# Fitting a minibinder to the L7Ae surface

This site poses a problem of mixed chemistry: a binder must cover exposed aromatic and aliphatic side chains while accommodating the lysines, glutamines and backbone polar groups among them. The target is the putative 50S ribosomal protein L7Ae from Spiroplasma, and the binder is a helical minibinder of 94 residues. Every structure and every verdict on binding here comes from computation, with nothing measured experimentally.

Target sequence: MDEKGYNYLGLAMKARKISTGSTLLEQIKKKKVFLVLSVKTMGQTQEKRFSQKCFFYQIPYFNLLNETTLYEKLGINNIKVFGITDINLAKQIIGLITM

Starting binder: QAPADDEEEEELLALFPSKEEEQAAYRLRFMISVARLSGKPPDLEEVRRALRFLAENSPPGYRAVKRLLESSDYDDGLLEKFKEIADEIEAERA

Backbone model:
């Protein structure tokens, strides 16, 4: 994902359109999440857990974020998985991933 | 959180009993999900290959994924192409 993608992720965070941590799986179940992104260094067990949930709920999932870039661009160092809860922001981000 | 989301995990495992079947379903799901949000068609040969594999090895998984394809909000041309692929696979196996 390029610099524009990380900028959109930052916009989503500022707009409070991000689900993380312990509530993300519940928000996925409630169909409030339209895109899930995880860091490449995420452990295999947790990666599988989220990919399985995203499969079941038909949510695009990408294991492609760089932890260093998250820190340098957005000041993030403790969050390894992000759910985008706004459909328009999700469309913008996925368009940048699939270019 | 105790016995957790075991029900949902069991549902997933029942659809795809082997790792190879699980991987085929994931590739297909990712391609479909990306196509739904991006408006770009998926690679139809990859769709065909994954669907054929599932039909041969996991009929319940095949049916679940086929239903996802049929419920898509894609344009009619793409939906028709998905149906043609499924019809071909089912005819091959009849």

Initially, the binder's first two helices gather around target F55 and F56, and the second continues past target P60 toward I94. Each variant is compared with the parent, meaning the best design so far. Edits always refer to the binder.

## S33A

Q: Binder S33, in helix 2, rests against target P60. What happens when it loses its hydroxyl?

A: The modelled interface improves, and S33A becomes the parent. Alanine keeps the proline contact, while binder F30 gains one with target F55. A methyl group probably suits the nonpolar ring better than a hydroxyl that is costly to remove from water.

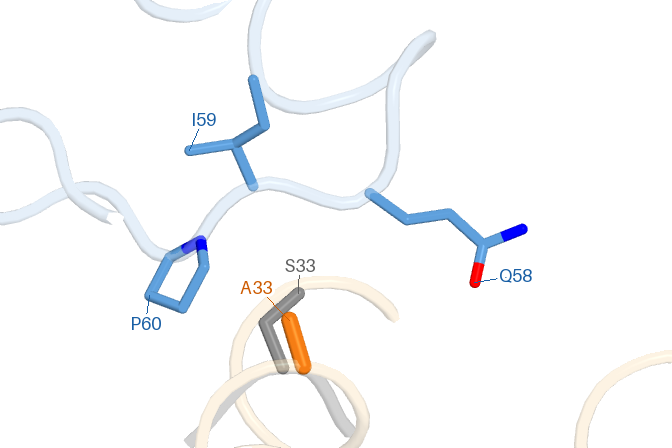
S33A beside target Q58, I59 and P60, with the old side chain gray, the new one orange and target residues blue. Dashes in these pictures mark polar contacts in a single prediction; the discussion ignores those that don't recur across predictions.

## A33D

Q: Binder A33 now lies against target P60. How does aspartate fare there?

A: It scores far below the parent, with no reliable bound arrangement. The likely cost is burying a larger, charged group against proline. Alanine stays.

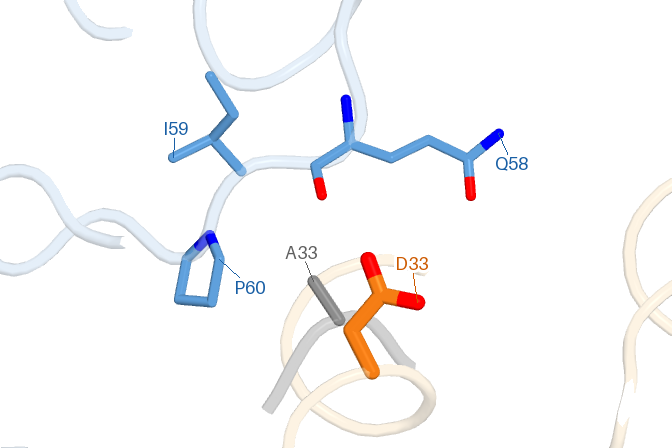
A33D laid onto the parent's pose, near target Q58, I59 and P60.

## R29K

Q: Binder R29, in helix 2, hydrogen-bonds to the backbone of target F55 and F56 and leans on F55 and Q58. What follows from substituting lysine?

A: Predicted affinity falls sharply, and the binder's placement becomes uncertain. Charge is conserved, so the loss probably reflects arginine's reach and its flat guanidinium group, which can donate to several backbone carbonyls at once. Arginine is retained.

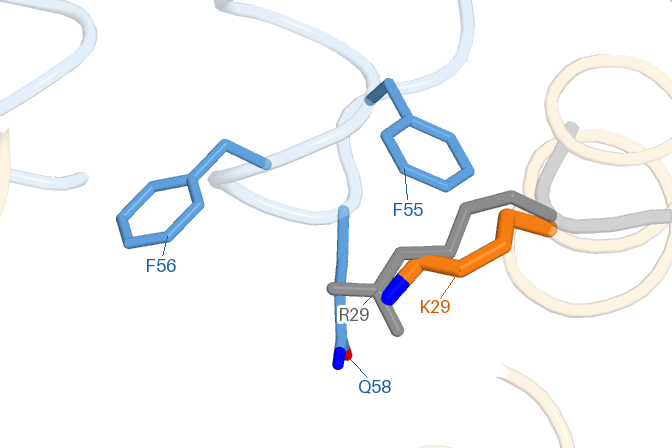
R29K with target F55, F56 and Q58.

## L37F

Q: Binder L37, further along helix 2, meets target I87, A90, K91 and I94. What does an aromatic ring do here?

A: The modelled interface deteriorates badly, leaving no trustworthy pose. Phenylalanine is hydrophobic too, but its rigid ring may be too bulky for the space beside this target helix. The edit is dropped.

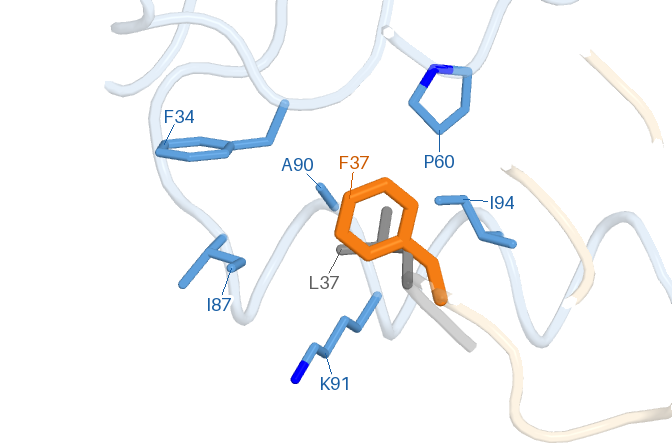
L37F among target F34, P60, I87, A90, K91 and I94.

## E9D

Q: Binder E9, in helix 1, forms a salt bridge with target K53 and lies along K53 and F56. What if the acid is one carbon shorter?

A: The variant scores far below the parent and cannot be placed with confidence. Aspartate may fall short of the lysine, and it is also less favorable in helices. Glutamate remains.

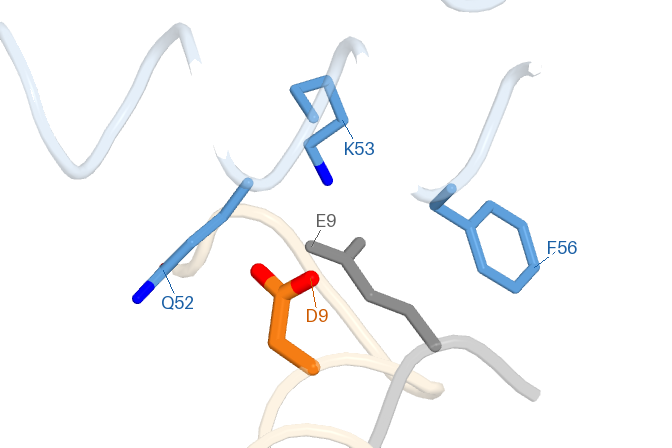
E9D near target Q52, K53 and F56.

## F30V

Q: In helix 2, binder F30 contacts target C54, F55 and Y61. How does valine compare?

A: Predicted affinity drops steeply, and no dependable complex emerges. Valine presumably cannot replace the ring's broad surface, and its branching next to the backbone suits a helix poorly. The parent stands.

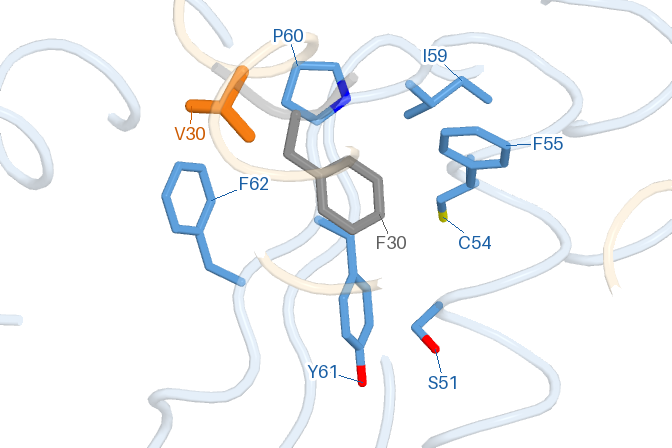
F30V with target C54, F55, Y61 and their neighbors.

## E8R

Q: Binder E8, in helix 1, rests on target F56. What does reversing its charge do?

A: The variant scores about level with the parent and is not adopted. Arginine touches the same ring, suggesting that the contact depends on the side chain's hydrocarbon stem more than its charged tip.

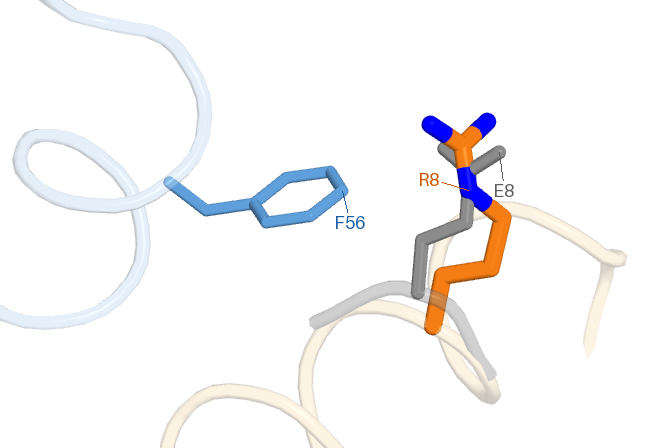
E8R beside target F56.

## D5Q

Q: Binder D5, early in helix 1, touches target F56 and hydrogen-bonds to Y57. What changes with glutamine?

A: Predicted affinity is essentially unchanged, so D5 stays. Glutamine keeps the hydrogen bond and rests against target Y57 instead of F56. Target Q58 gains a hydrogen bond from binder R29 and a contact with binder Y74, without net benefit. The link to the tyrosine apparently needs no negative charge.

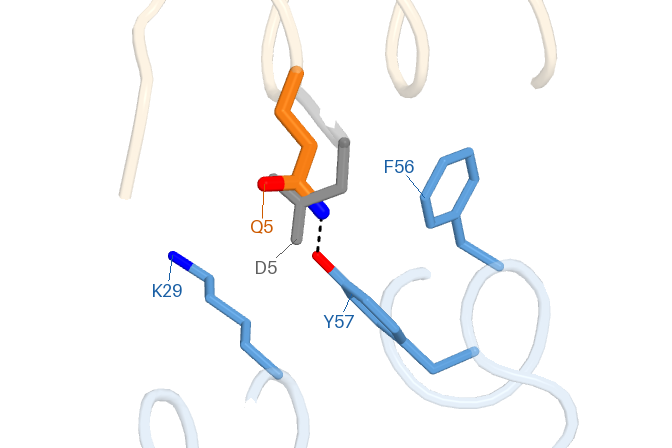
D5Q near target K29, F56 and Y57.

## L37V

Q: Binder L37 still sits against target I87, A90, K91 and I94. What is the effect of shortening it to valine?

A: This variant scores above the parent and replaces it. Valine contacts target P60, A90 and I94. Binder R29 gains a hydrogen bond to target Q58, and binder I32 also reaches Q58. Binder F30 shifts from target C54 and F55 to F62, while binder F16 eases away from F55. A compact hydrophobic group may let helix 2 settle more comfortably, consistent with the result for phenylalanine.

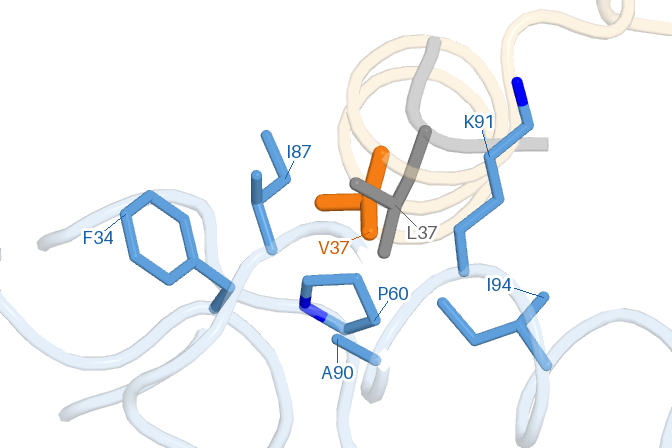
L37V among target F34, P60, I87, A90, K91 and I94.

## F16M

Q: Binder F16, in the loop after helix 1, now only grazes target F55. How does methionine perform?

A: Predicted affinity falls, and F16 is kept. Methionine makes similarly marginal contact, so the interface contacts do not explain the loss.

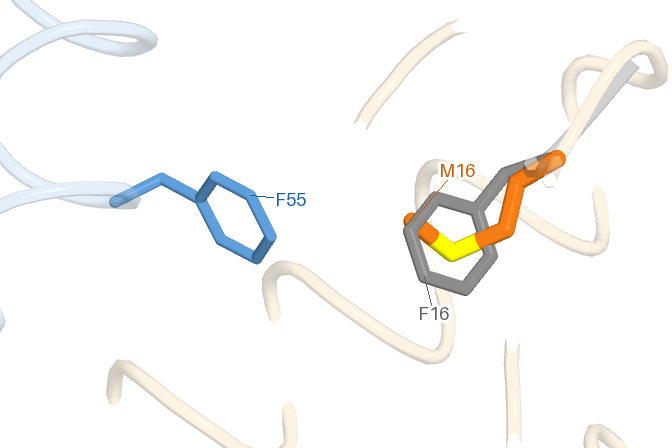
F16M beside target F55.

## F30I

Q: Binder F30 now lies against target F62. What happens with isoleucine?

A: The modelled interface deteriorates markedly, and the edit is discarded. Isoleucine touches target P60 and Y61 instead. Binder L12 loses target F56, and binder R29's hydrogen bond and I32's contact with target Q58 disappear. As with valine, a branched aliphatic group seems unable to support the seating that the ring allows.

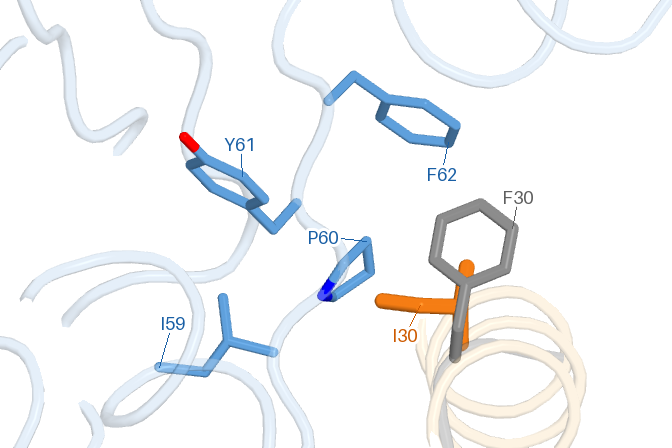
F30I with target I59, P60, Y61 and F62.

## D5V + E8L + R29Y + V37Y

Q: Binder D5 hydrogen-bonds to target Y57, and E8 touches target F56. Binder R29 hydrogen-bonds to target Q58 and the F55 and F56 backbone, while V37 meets target P60, A90 and I94. What comes of replacing them together?

A: The combination scores far below the parent, yields no credible pose and is set aside. Losing arginine and crowding position 37 are plausible causes given earlier variants, but no edit is isolated.

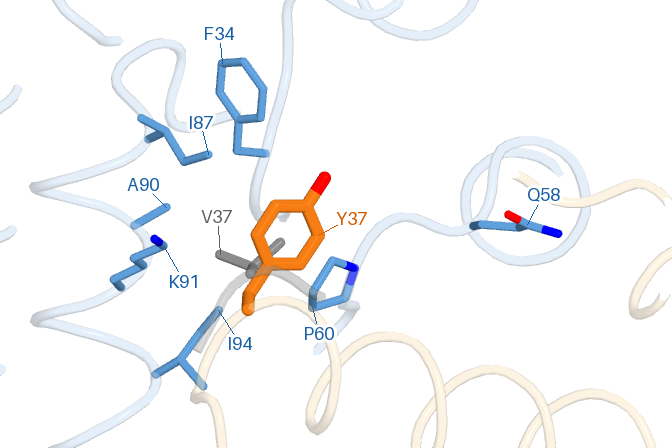
V37Y, one of the combined edits, near target P60, A90, I94 and their neighbors.

## E8M + L13Y + A33V + S72L

Q: In helix 1, binder E8 touches target F56, and L13 touches target Q52 and F55. Binder A33 nestles against target Q58, I59 and P60, and loop residue S72 brushes target Q58. How do bulkier or more hydrophobic replacements fare?

A: Predicted affinity falls a long way, and the docking is unresolved. Crowding at position 33 or 13 is possible, though this variant cannot separate the causes. None of the edits carries forward.

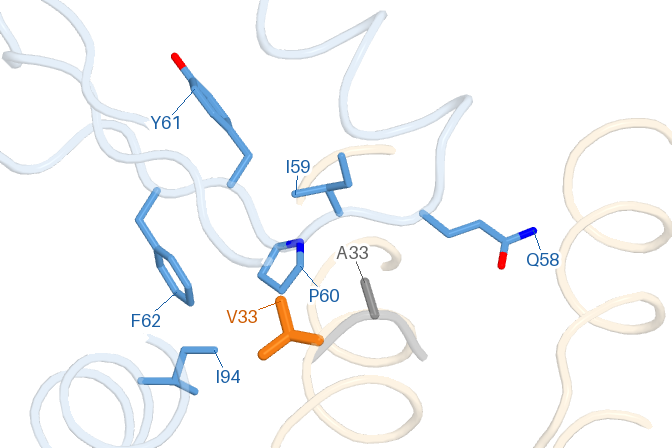
A33V, one of the combined edits, near target Q58, I59, P60 and their neighbors.

## Y26F

Q: Binder Y26, in helix 2, covers target S51, Q52 and F55. What does removing its hydroxyl do?

A: Predicted affinity rises, making this the new parent. Phenylalanine keeps the same partners, although binder Y74 loses contact with target Q58. The ring appears to do the work, and the hydroxyl, which had no hydrogen bond to the target, may have been costly to bury.

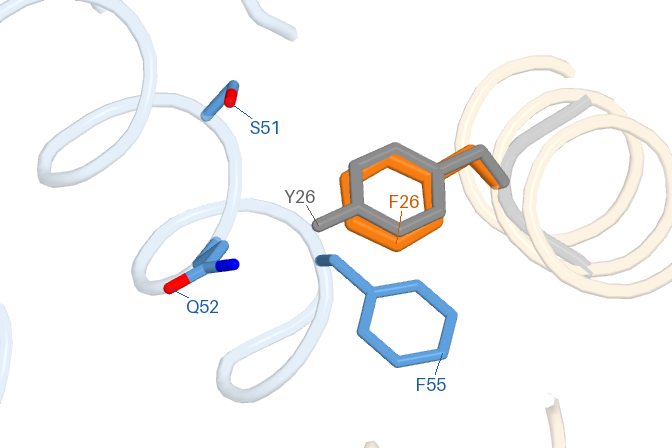
Y26F against target S51, Q52 and F55.

## A33V

Q: Binder A33 remains against target Q58, I59 and P60. What does valine do on its own?

A: The modelled interface deteriorates severely, with no convincing placement, so alanine stays. Taken with serine and aspartate, this suggests a spot that prefers a side chain both tiny and nonpolar. A33V could have been enough to spoil the earlier combination, though its companion edits remain untested alone.

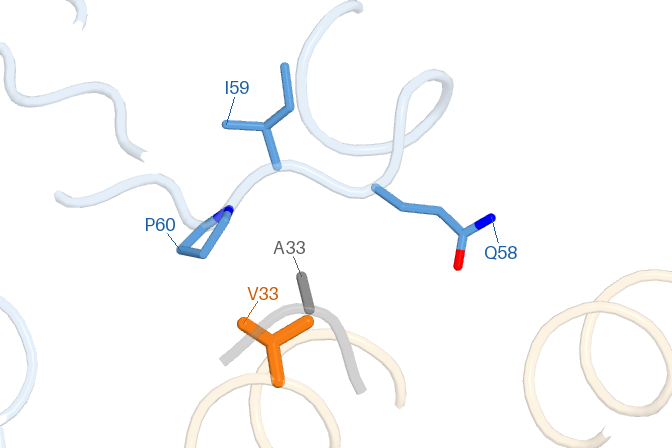
A33V beside target Q58, I59 and P60.

## P3L + S38T + L68N + E88S

Q: Binder S38, in helix 2, only skims target K91 and I94. Binder P3, L68 and E88, in helices 1, 4 and 5, have no consistent target contact. What is the result of editing all four?

A: The variant scores above the parent, and all four edits are carried forward. Binder T38 touches target I94 and makes a backbone hydrogen bond with K91. Binder N68 hydrogen-bonds to target Q58, and binder V37 gains target F34. Binder L3 and S88 make no lasting target contact. The added contacts may explain the gain, but no single edit can be credited.

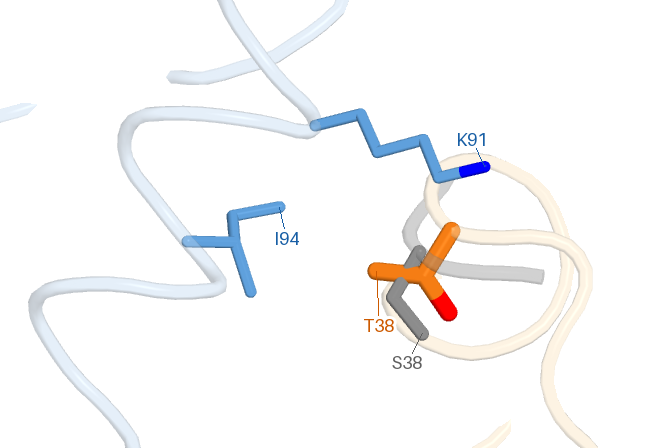
S38T, one of the combined edits, beside target K91 and I94.

## L69V

Q: Binder L69, in helix 4, has no persistent contact with the target. What happens when it becomes valine?

A: Predicted affinity declines, and leucine is retained. Valine also stays clear of the target, so contacts offer no explanation. Poorer packing or helix stability within the binder is one possibility.

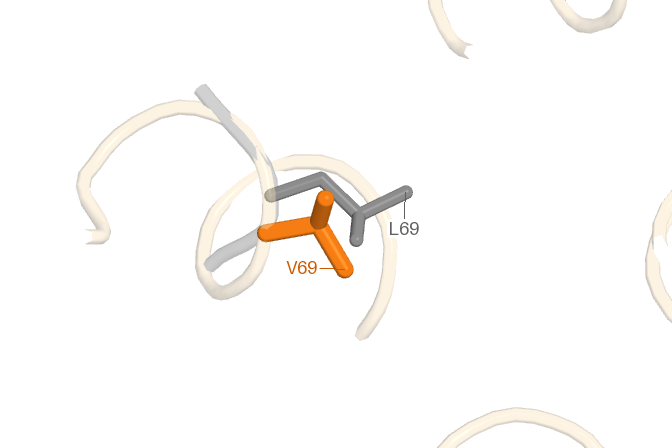
L69V, with no target residue close enough to be drawn.

## V37D

Q: Binder V37 now touches target F34, P60, A90 and I94. How does aspartate fare among them?

A: It scores far below the parent, and the model finds no secure pose. Although similar to valine in size, aspartate would probably bury an unpaired charge among nonpolar groups. Valine stays.

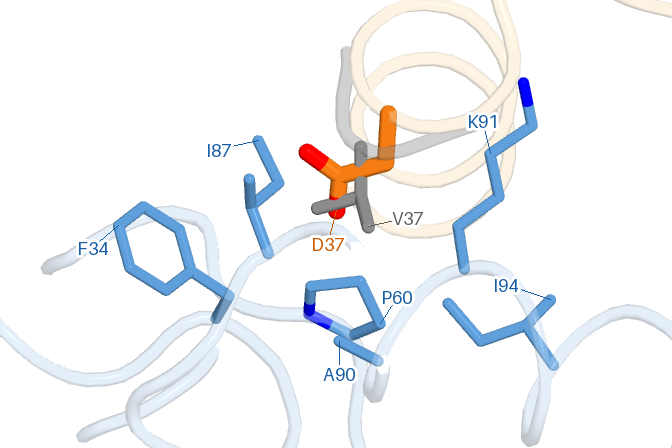
V37D laid onto the parent's pose, near target F34, P60, A90, I94 and their neighbors.

## The resulting design

The best design carries P3L + Y26F + S33A + L37V + S38T + L68N + E88S. It scores far above the starting binder, and its predicted interface is confident.

Final binder: QALADDEEEEELLALFPSKEEEQAAFRLRFMIAVARVTGKPPDLEEVRRALRFLAENSPPGYRAVKRNLESSDYDDGLLEKFKEIADSIEAERA

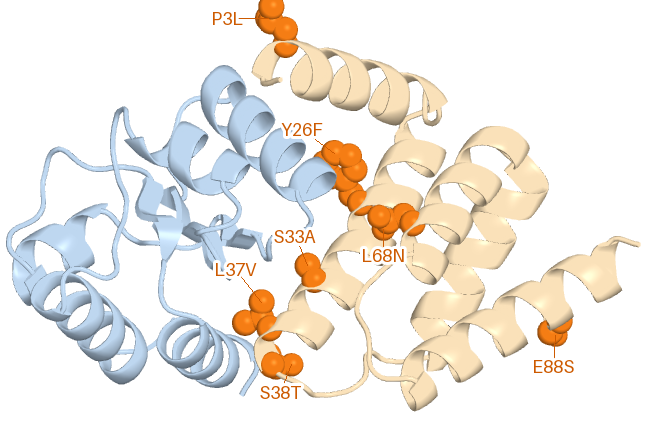
The whole final complex, with the target pale blue, the binder pale orange and side chains that differ from the start as orange spheres.

## What this target wants from a binder

The predictions favor nonpolar cover for target F55, supplied by binder L12, L13, F16, A25 and F26, with phenylalanine preferred to tyrosine at 26. Along the rest of helix 2, they favor an aromatic ring at 30 against target F62, alanine at 33 against target Q58 through P60, and a compact hydrophobic residue at 37 against target F34, P60, A90 and I94.

The favored polar anchors are arginine at 29, bonding to the target's F55 and F56 backbone, and glutamate at 9, pairing with target K53. The final model also links binder D6 to target K29 and K53, binder T38 to target K91, and binder N68 to target Q58, though their individual value is untested. Binder positions 5 and 8 each tolerate the polar alternative tried.

The predictions argue against acids at 33 or 37, extra bulk at 33, a large ring at 37, and valine or isoleucine at 30. They also discourage swaps that preserve charge but shorten the anchors at 9 and 29, and they favor keeping binder F16 and L69 despite little or no contact with the target.